# Binding the Helical Face of a Winged Helix-Turn-Helix Regulator

This site asks a binder to cover hydrophobic side chains while accommodating the charges beside them. On one target helix, I8, Y12, A13 and L16 offer a nonpolar surface, flanked by K9 and by a mixed cluster of D19, R20, E23 and E24. Nearby, the target's T32, T35, T64 and T67 present both hydroxyl and methyl groups.

The target is a winged helix-turn-helix transcriptional regulator from Eubacteriales, possibly a single domain of it: MNWVQEKIKDYYAVWLGIDRAYEEWASARHITSHTLFVLYGVWQNNGHSTQKQICEQWCMPKQTVHTILKSLQERDMLEIRPLPTDRRNKEIRFTSSGREFADQILGELFSLEETVMVQMGETQCEQMIKSGHLFLELFQKNMKKGN

The starting design is a 76-residue minibinder: GEEEYRVLQPEYSRKLAVLLRALREAIRMYRNGEGDPDYVRFMIEVLGMFIEHVLFKAEKALPVYEAEEAAARARQ

Here is the predicted structure of the unmutated complex.
Amino acid sequence: MNWVQEKIKDYYAVWLGIDRAYEEWASARHITSHTLFVLYGVWQNNGHSTQKQICEQWCMPKQTVHTILKSLQERDMLEIRPLPTDRRNKEIRFTSSGREFADQILGELFSLEETVMVQMGETQCEQMIKSGHLFLELFQKNMKKGN
Amino acid sequence: GEEEYRVLQPEYSRKLAVLLRALREAIRMYRNGEGDPDYVRFMIEVLGMFIEHVLFKAEKALPVYEAEEAAARARQ
């Protein structure tokens, strides 16, 4: 196996490992990583969002997002209403209970992520971000060429 | 919850079916000396990584339902 193939495999391993870590973290708190990301999306938008925005932000199938939103509504964490201008799109807002839950769980997540970034140090964090941007730029450039 | 699991479970089954078919073909190619052996080995390793990941995700999406069902049966 040549060095490029080894780096592609290493890249997949890092990506899958990070996803696994988030799933393990969420599972300990009795939710899936998909649910965690939906909560973050609503929280990031000041406690309100739309089903369309969540689907687009996380590239999740519409049915998967719908099921998660319905589950959160049944747990009294979200209020869901049809939008006046597009009945098929839903307005989503935290309830008081949902905001409290999201603040707590995301606060714990952010504290963990902050600790990790501090331990990596500024130089390693900057290099990680720069390399990620470069990879994305080159991927998109070559994707447009049909490669 | 349980409803989330029902939607996610068919997705994982579909992903596993695709991945397992690809792995079976790659193993056949490796055994028969077809294609570049380094590339075929790379494919087998990557497919293995993705299969293991999908199994892990499926396990984490599985609700406590199986444990509760087993407990109920044990009481019978």

The binder's second helix lies along the nonpolar strip and charged cluster, while its first reaches the threonines. All structures here are computed, and each change is judged from the modelled interface rather than by measurement. Every round mutates the parent sequence, the best design so far, and is compared with it.

## The nonpolar strip and its borders

Round 1 introduces Y39->F + E45->I + F50->Y, and the predicted effect is negative. The binder's E45 forms a salt bridge with target K9, whereas isoleucine offers only packing against K9 and M1. Binder F50 rests on target Y12 and L16, but the more polar tyrosine keeps only L16. Position 39 grazes target Q5 either way. Either loss could outweigh a new salt bridge between binder E52 and target R20.

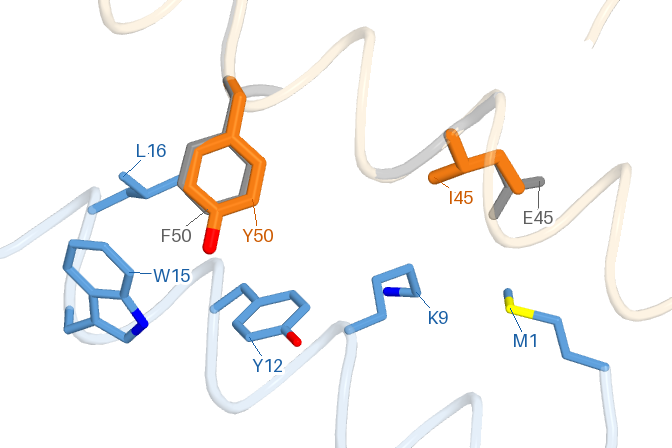
F50->Y and E45->I beside target K9, Y12 and L16, with old side chains in gray, new ones in orange and target residues in blue. These views use one predicted model apiece and draw its polar contacts as dashes; only those that persist from model to model count as bonds in the text.

In round 2, E3->A leaves computed binding about the same. On the first helix, the glutamate lies against target T67 but also near the like charge of target E74. Alanine gives up most of the packing and removes the repulsion, effects that may cancel. The parent stays.

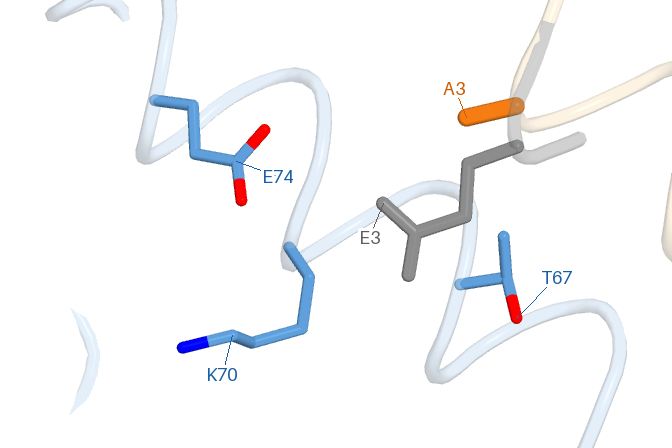
E3->A near target T67, K70 and E74.

Round 3, Q9->M + V46->I + K60->Q, gives a far poorer predicted binder. In the parent, V46 sits on target Y12, K60 leans on target E23, and Q9 has no consistent contact. The variant cannot be placed on the target with confidence, so its contacts offer no explanation.

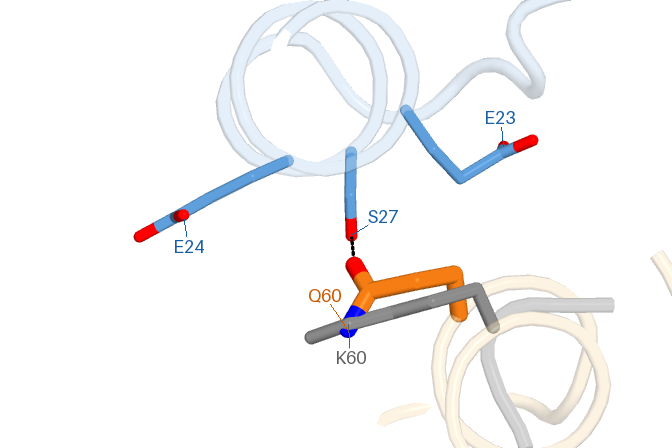
K60->Q near target E23, E24 and S27.

V7->S + D38->T + F56->K, in round 4, is predicted to weaken binding. Binder V7 touches target Q63 and T67, while the smaller serine only brushes T67. The ring of F56 spreads across target R20, E23 and E24; lysine retains only R20 and brings a positive charge next to it. Position 38 remains marginal. Lost packing and repulsion are plausible costs, despite new contacts elsewhere on the second helix.

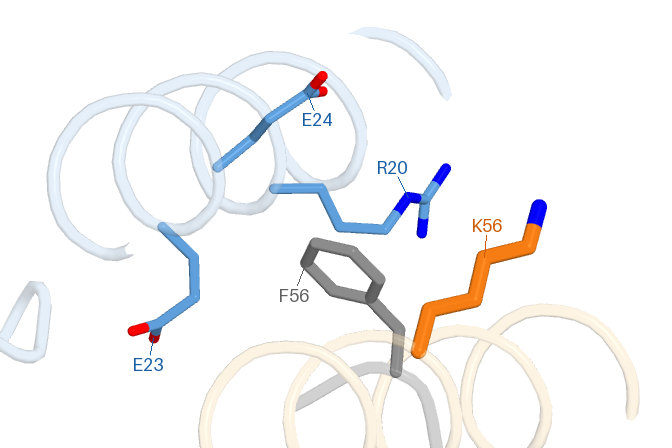
F56->K beside target R20, E23 and E24.

Round 5 tests V7->I alone, with no appreciable change in predicted binding. The pose shifts, however, and isoleucine loses valine's contacts with target Q63 and T67. Binder E4 gives up its hydrogen bonds to target T32 and T35, while binder V64 reaches target I31 and T32 and binder E68 bonds to target S71. One set of contacts seems to replace another, and valine is retained.

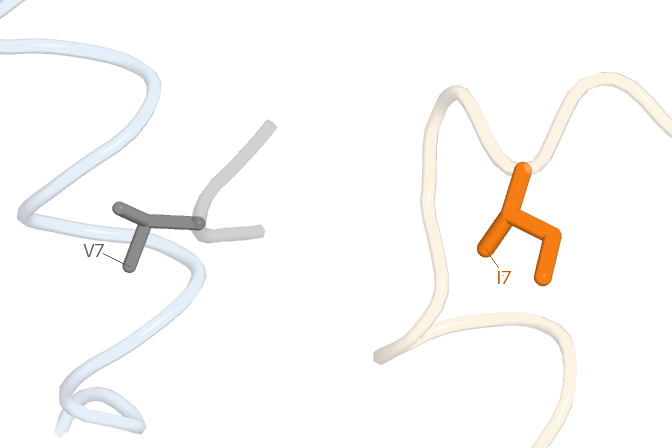
V7->I, with the old binder laid onto the new pose and no target residue close enough to draw.

## The charged cluster and neighboring positions

With E45->D + K60->Q + P63->R in round 6, computed binding goes up. Aspartate preserves the salt bridge to target K9. Glutamine keeps lysine's packing on target E23 and adds packing and a hydrogen bond at S27, whose hydroxyl suits an amide partner. Arginine skims target S27 and A28, and removing proline may regularize the second helix. Binder V64 also gains target S27 and H30, and binder L8 gains target H34. No mutation can be credited alone, and all three enter the parent sequence.

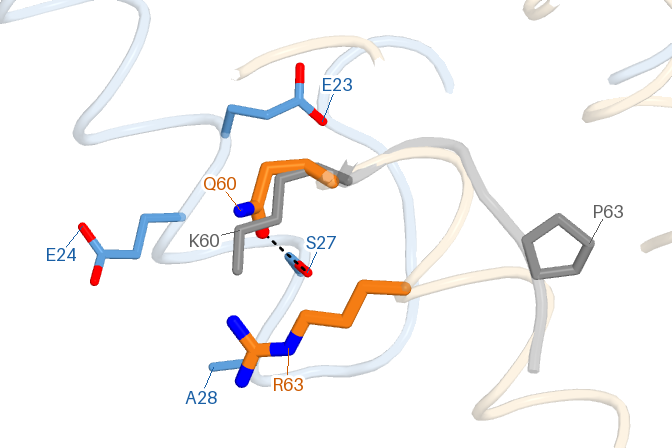
K60->Q and P63->R near target E23, E24, S27 and A28.

Round 7 combines E3->T + R41->I + F50->V, and the predicted effect is strongly negative. Positions 3 and 41 contribute little contact before or after. Valine at 50 loses target Y12 and scarcely reaches L16, while binder M49 loses target A13 and L16 and binder L8 loses target H34. Together with round 1, this suggests that the strip suits a large, wholly nonpolar ring, though neither round isolates it.

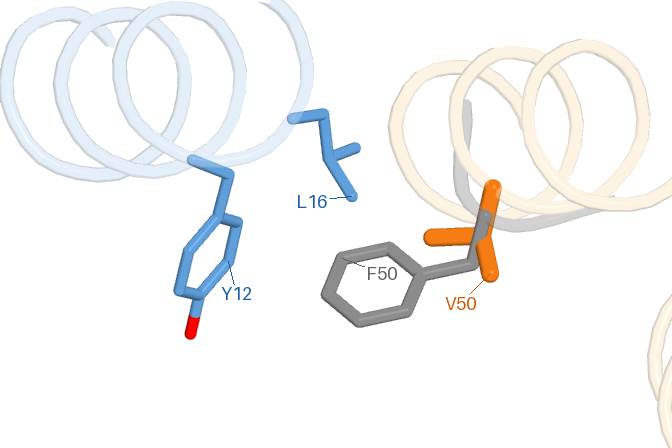
F50->V beside target Y12 and L16.

Round 8 brings E3->A + H53->N + A61->I, which is predicted to strengthen binding. Binder H53 hydrogen-bonds to target D19; asparagine, whose amide both donates and accepts, bonds to D19 and R20 while still touching L16. Isoleucine at 61 reaches target T32, which alanine does not, and position 3 stays peripheral. There are losses too, including the salt bridge from binder K57 to target E23. The three mutations are carried forward together, their separate shares unknown.

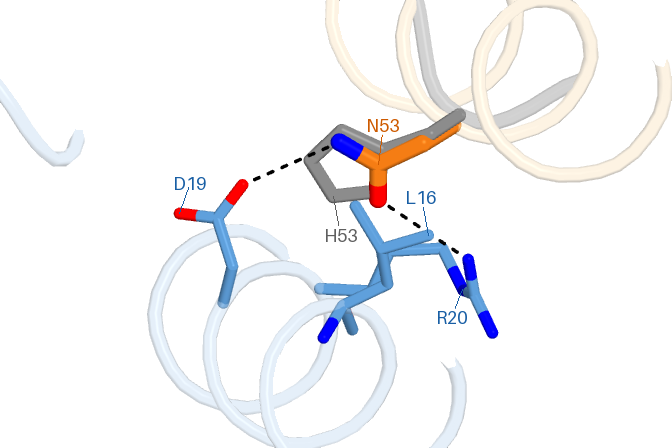
H53->N among target L16, D19 and R20.

K57->R, in round 9, makes a poorer predicted binder. Lysine forms a salt bridge with target D19, and arginine bridges to both D19 and E23, an apparent gain. Yet binder N53 loses its packing on target R20. The bulkier guanidinium may disturb this neighbor, but the contacts do not fully explain the result.

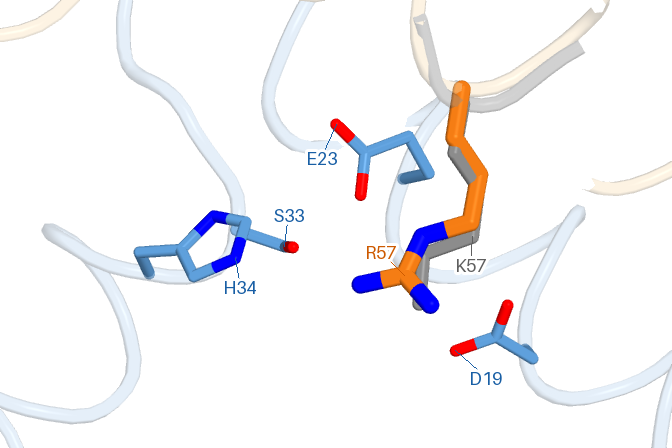
K57->R near target D19, E23, S33 and H34.

In round 10, P10->G has a positive predicted effect and joins the parent sequence. Neither residue makes steady contact with the target. Binder K57 regains its salt bridge to target E23, while binder E4 loses packing on target T32. Proline lacks the backbone NH needed for helical hydrogen bonding, so its removal may let the first helix settle differently, an indirect effect the contacts cannot establish.

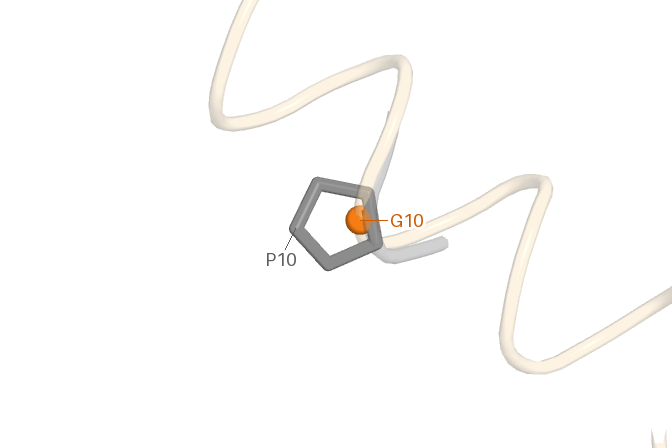
P10->G, with no target residue close enough to draw.

## The threonine patch and the periphery

Computed binding goes down in round 11, with A3->Y + V7->I + Y39->L. Despite its size, tyrosine at 3 only grazes target T67, and position 39 remains at the fringe of target Q5. Binder V7 now contacts target Q63, T64 and T67; isoleucine loses T64, although binder E4 gains T67. Since V7->I is neutral in an earlier parent, the decline cannot simply be assigned to it.

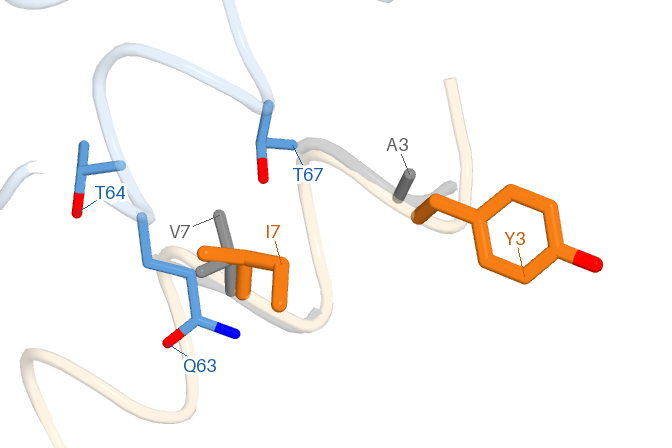
V7->I and A3->Y near target Q63, T64 and T67.

Round 12, E69->Q, has an essentially neutral predicted effect. Neither side chain engages the target from this position on the second helix, so removing the charge has no evident consequence. The parent keeps E69.

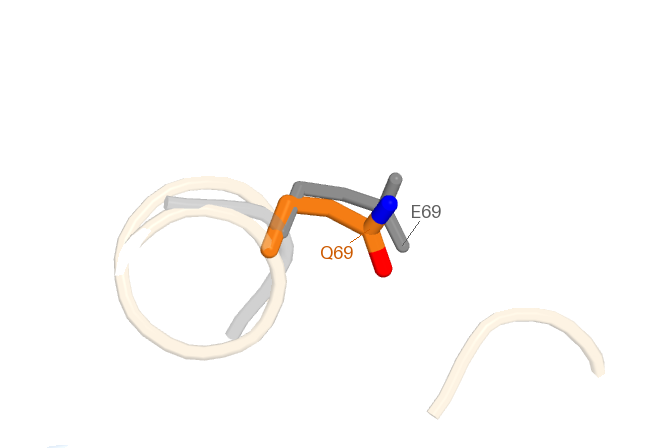
E69->Q, with no target residue near enough to appear.

L8->I + M49->R + A67->V, in round 13, is predicted to weaken binding greatly. Position 8 keeps target T32 and H34, and position 67 keeps target H30. Binder M49, however, covers target Y12, A13 and L16, whereas arginine makes only glancing contact with L16. Placing a charge on this nonpolar patch is the likeliest cost. Binder N53 also loses its bond to target R20, and binder K57 its bridge to target E23.

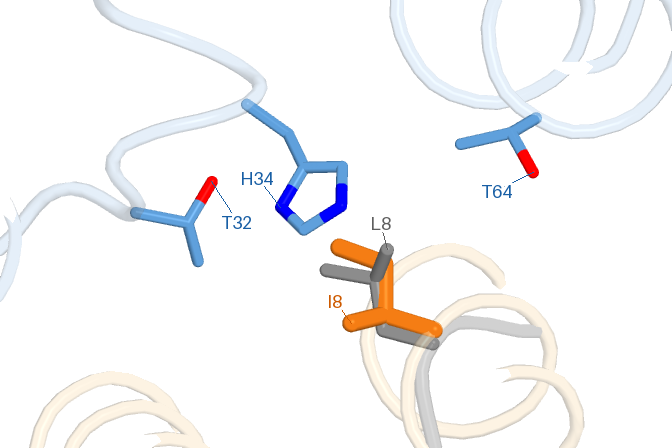
L8->I near target T32, H34 and T64.

## Hydrogen-bond partners on both helices

Round 14 makes G1->A + E4->D + K57->R, and computed binding falls sharply. Binder E4 hydrogen-bonds to target T32 and T35 and lies against I68; the shorter aspartate loses these and bonds to target S71 instead. Position 1 hardly touches S71 in either form. Arginine keeps both salt bridges and adds a bond to target S33, but binder N53 loses its bond to target R20. K57->R is already unfavorable alone, and shortening E4 may add to the cost.

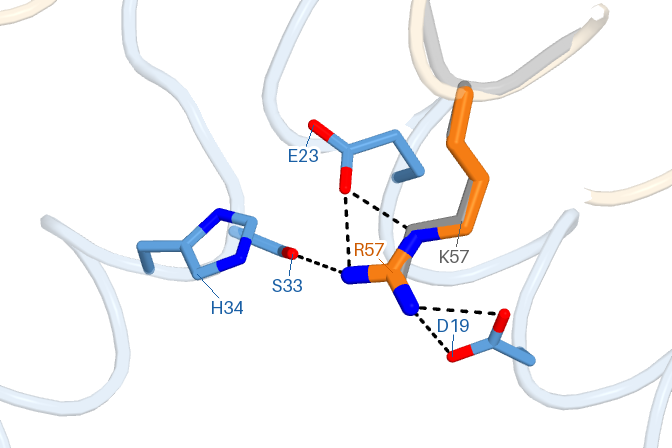
K57->R beside target D19, E23, S33 and H34.

For A3->E + G48->E + N53->H in round 15, the predicted effect is heavily negative. Glutamate at 3 gains packing on target T67 and a salt bridge to K70, while histidine keeps the hydrogen bond to target D19 but not that to R20. Position 48 has no steady target contact with either residue. These modest changes do not account for so large a decline.

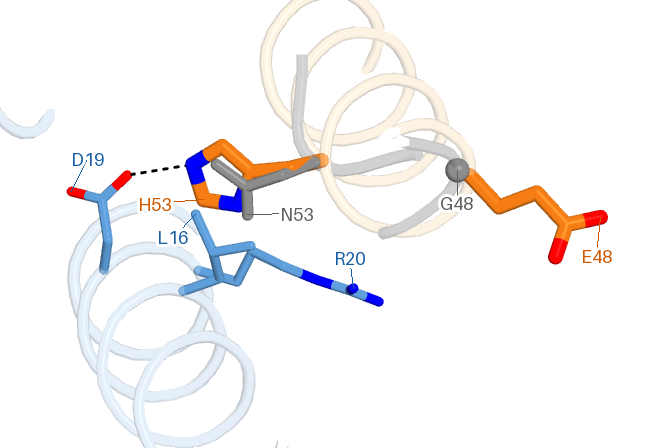
N53->H and G48->E, shown with target L16, D19 and R20.

Round 16 tries E11->W, and predicted binding is roughly unchanged. The glutamate on the first helix hydrogen-bonds to target T64; tryptophan instead lies against M60, P61 and T64. Meanwhile binder N53 loses target R20 and binder F56 loses target E24, which may offset the added packing. E11 stays.

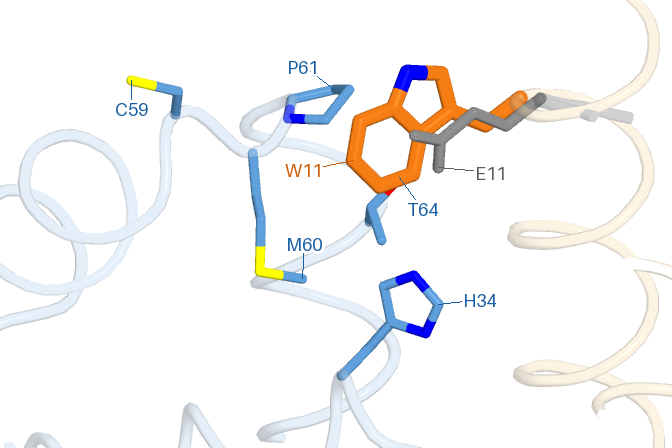
E11->W near target M60, P61 and T64.

In round 17, N53->H alone gives a comparable predicted binder, and asparagine remains. Histidine again touches target L16 and R20 and bonds to D19, without the hydrogen bond to R20. That bond therefore seems dispensable, and the exchange at 53 is unlikely by itself to explain round 8 or round 15.

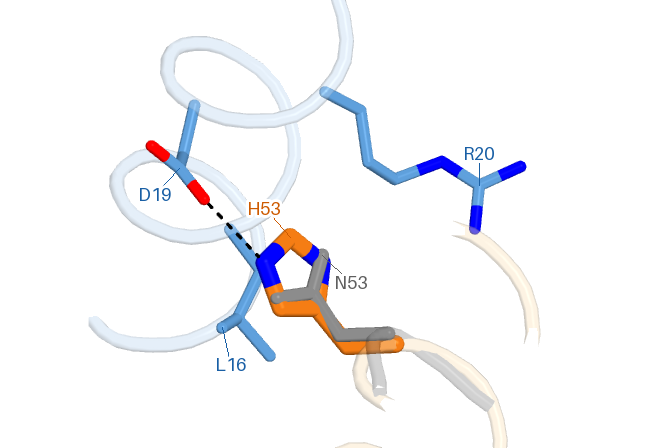
N53->H among target L16, D19 and R20.

## What the site asks of a binder

The best design emerges from round 10 and carries E3->A + P10->G + E45->D + H53->N + K60->Q + A61->I + P63->R. It is a far better predicted binder than the starting design, with a confidently modelled interface.

Its sequence is: GEAEYRVLQGEYSRKLAVLLRALREAIRMYRNGEGDPDYVRFMIDVLGMFIENVLFKAEQILRVYEAEEAAARARQ

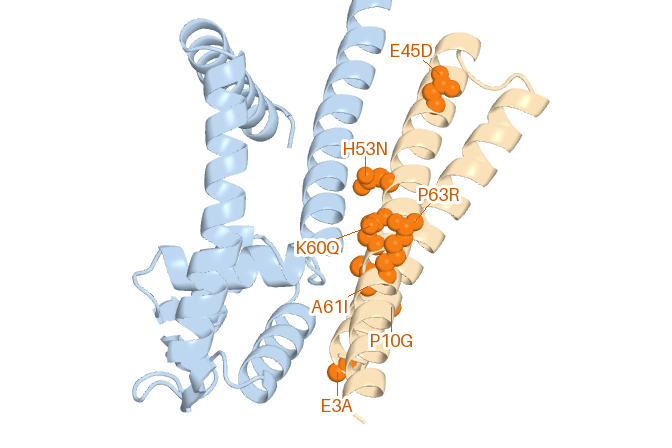
The whole final complex, with the target in pale blue, the binder in pale orange and side chains that differ from the start as orange spheres.

The predictions favor a hydrophobic face of binder F42, V46, M49 and F50 over the target strip from I8 to L16, bordered by an acid at 45 for target K9. At the charged cluster, they favor asparagine or histidine at 53 for target D19, phenylalanine at 56 across R20 and E24, and lysine at 57 for D19 and E23. Farther along, binder Q60 bonds to target S27, while V64 and A67 cover target H30.

On the first helix, the favored arrangement has E4 reaching target T32 and T35, a compact V7 against Q63, T64 and T67, and L8 and Y12 against H34. Position 11 accepts glutamate or tryptophan, and the binder does better in prediction without proline at 10.

The clearest substitution to avoid is arginine at 57. Evidence from combined mutations also argues against positive charge at 49 or 56, a smaller or more polar residue at 50, a shorter acid at 4, and removing the acid at 45. Throughout, the predictions favor keeping the nonpolar strip covered, and an extra salt bridge does not by itself make a better design.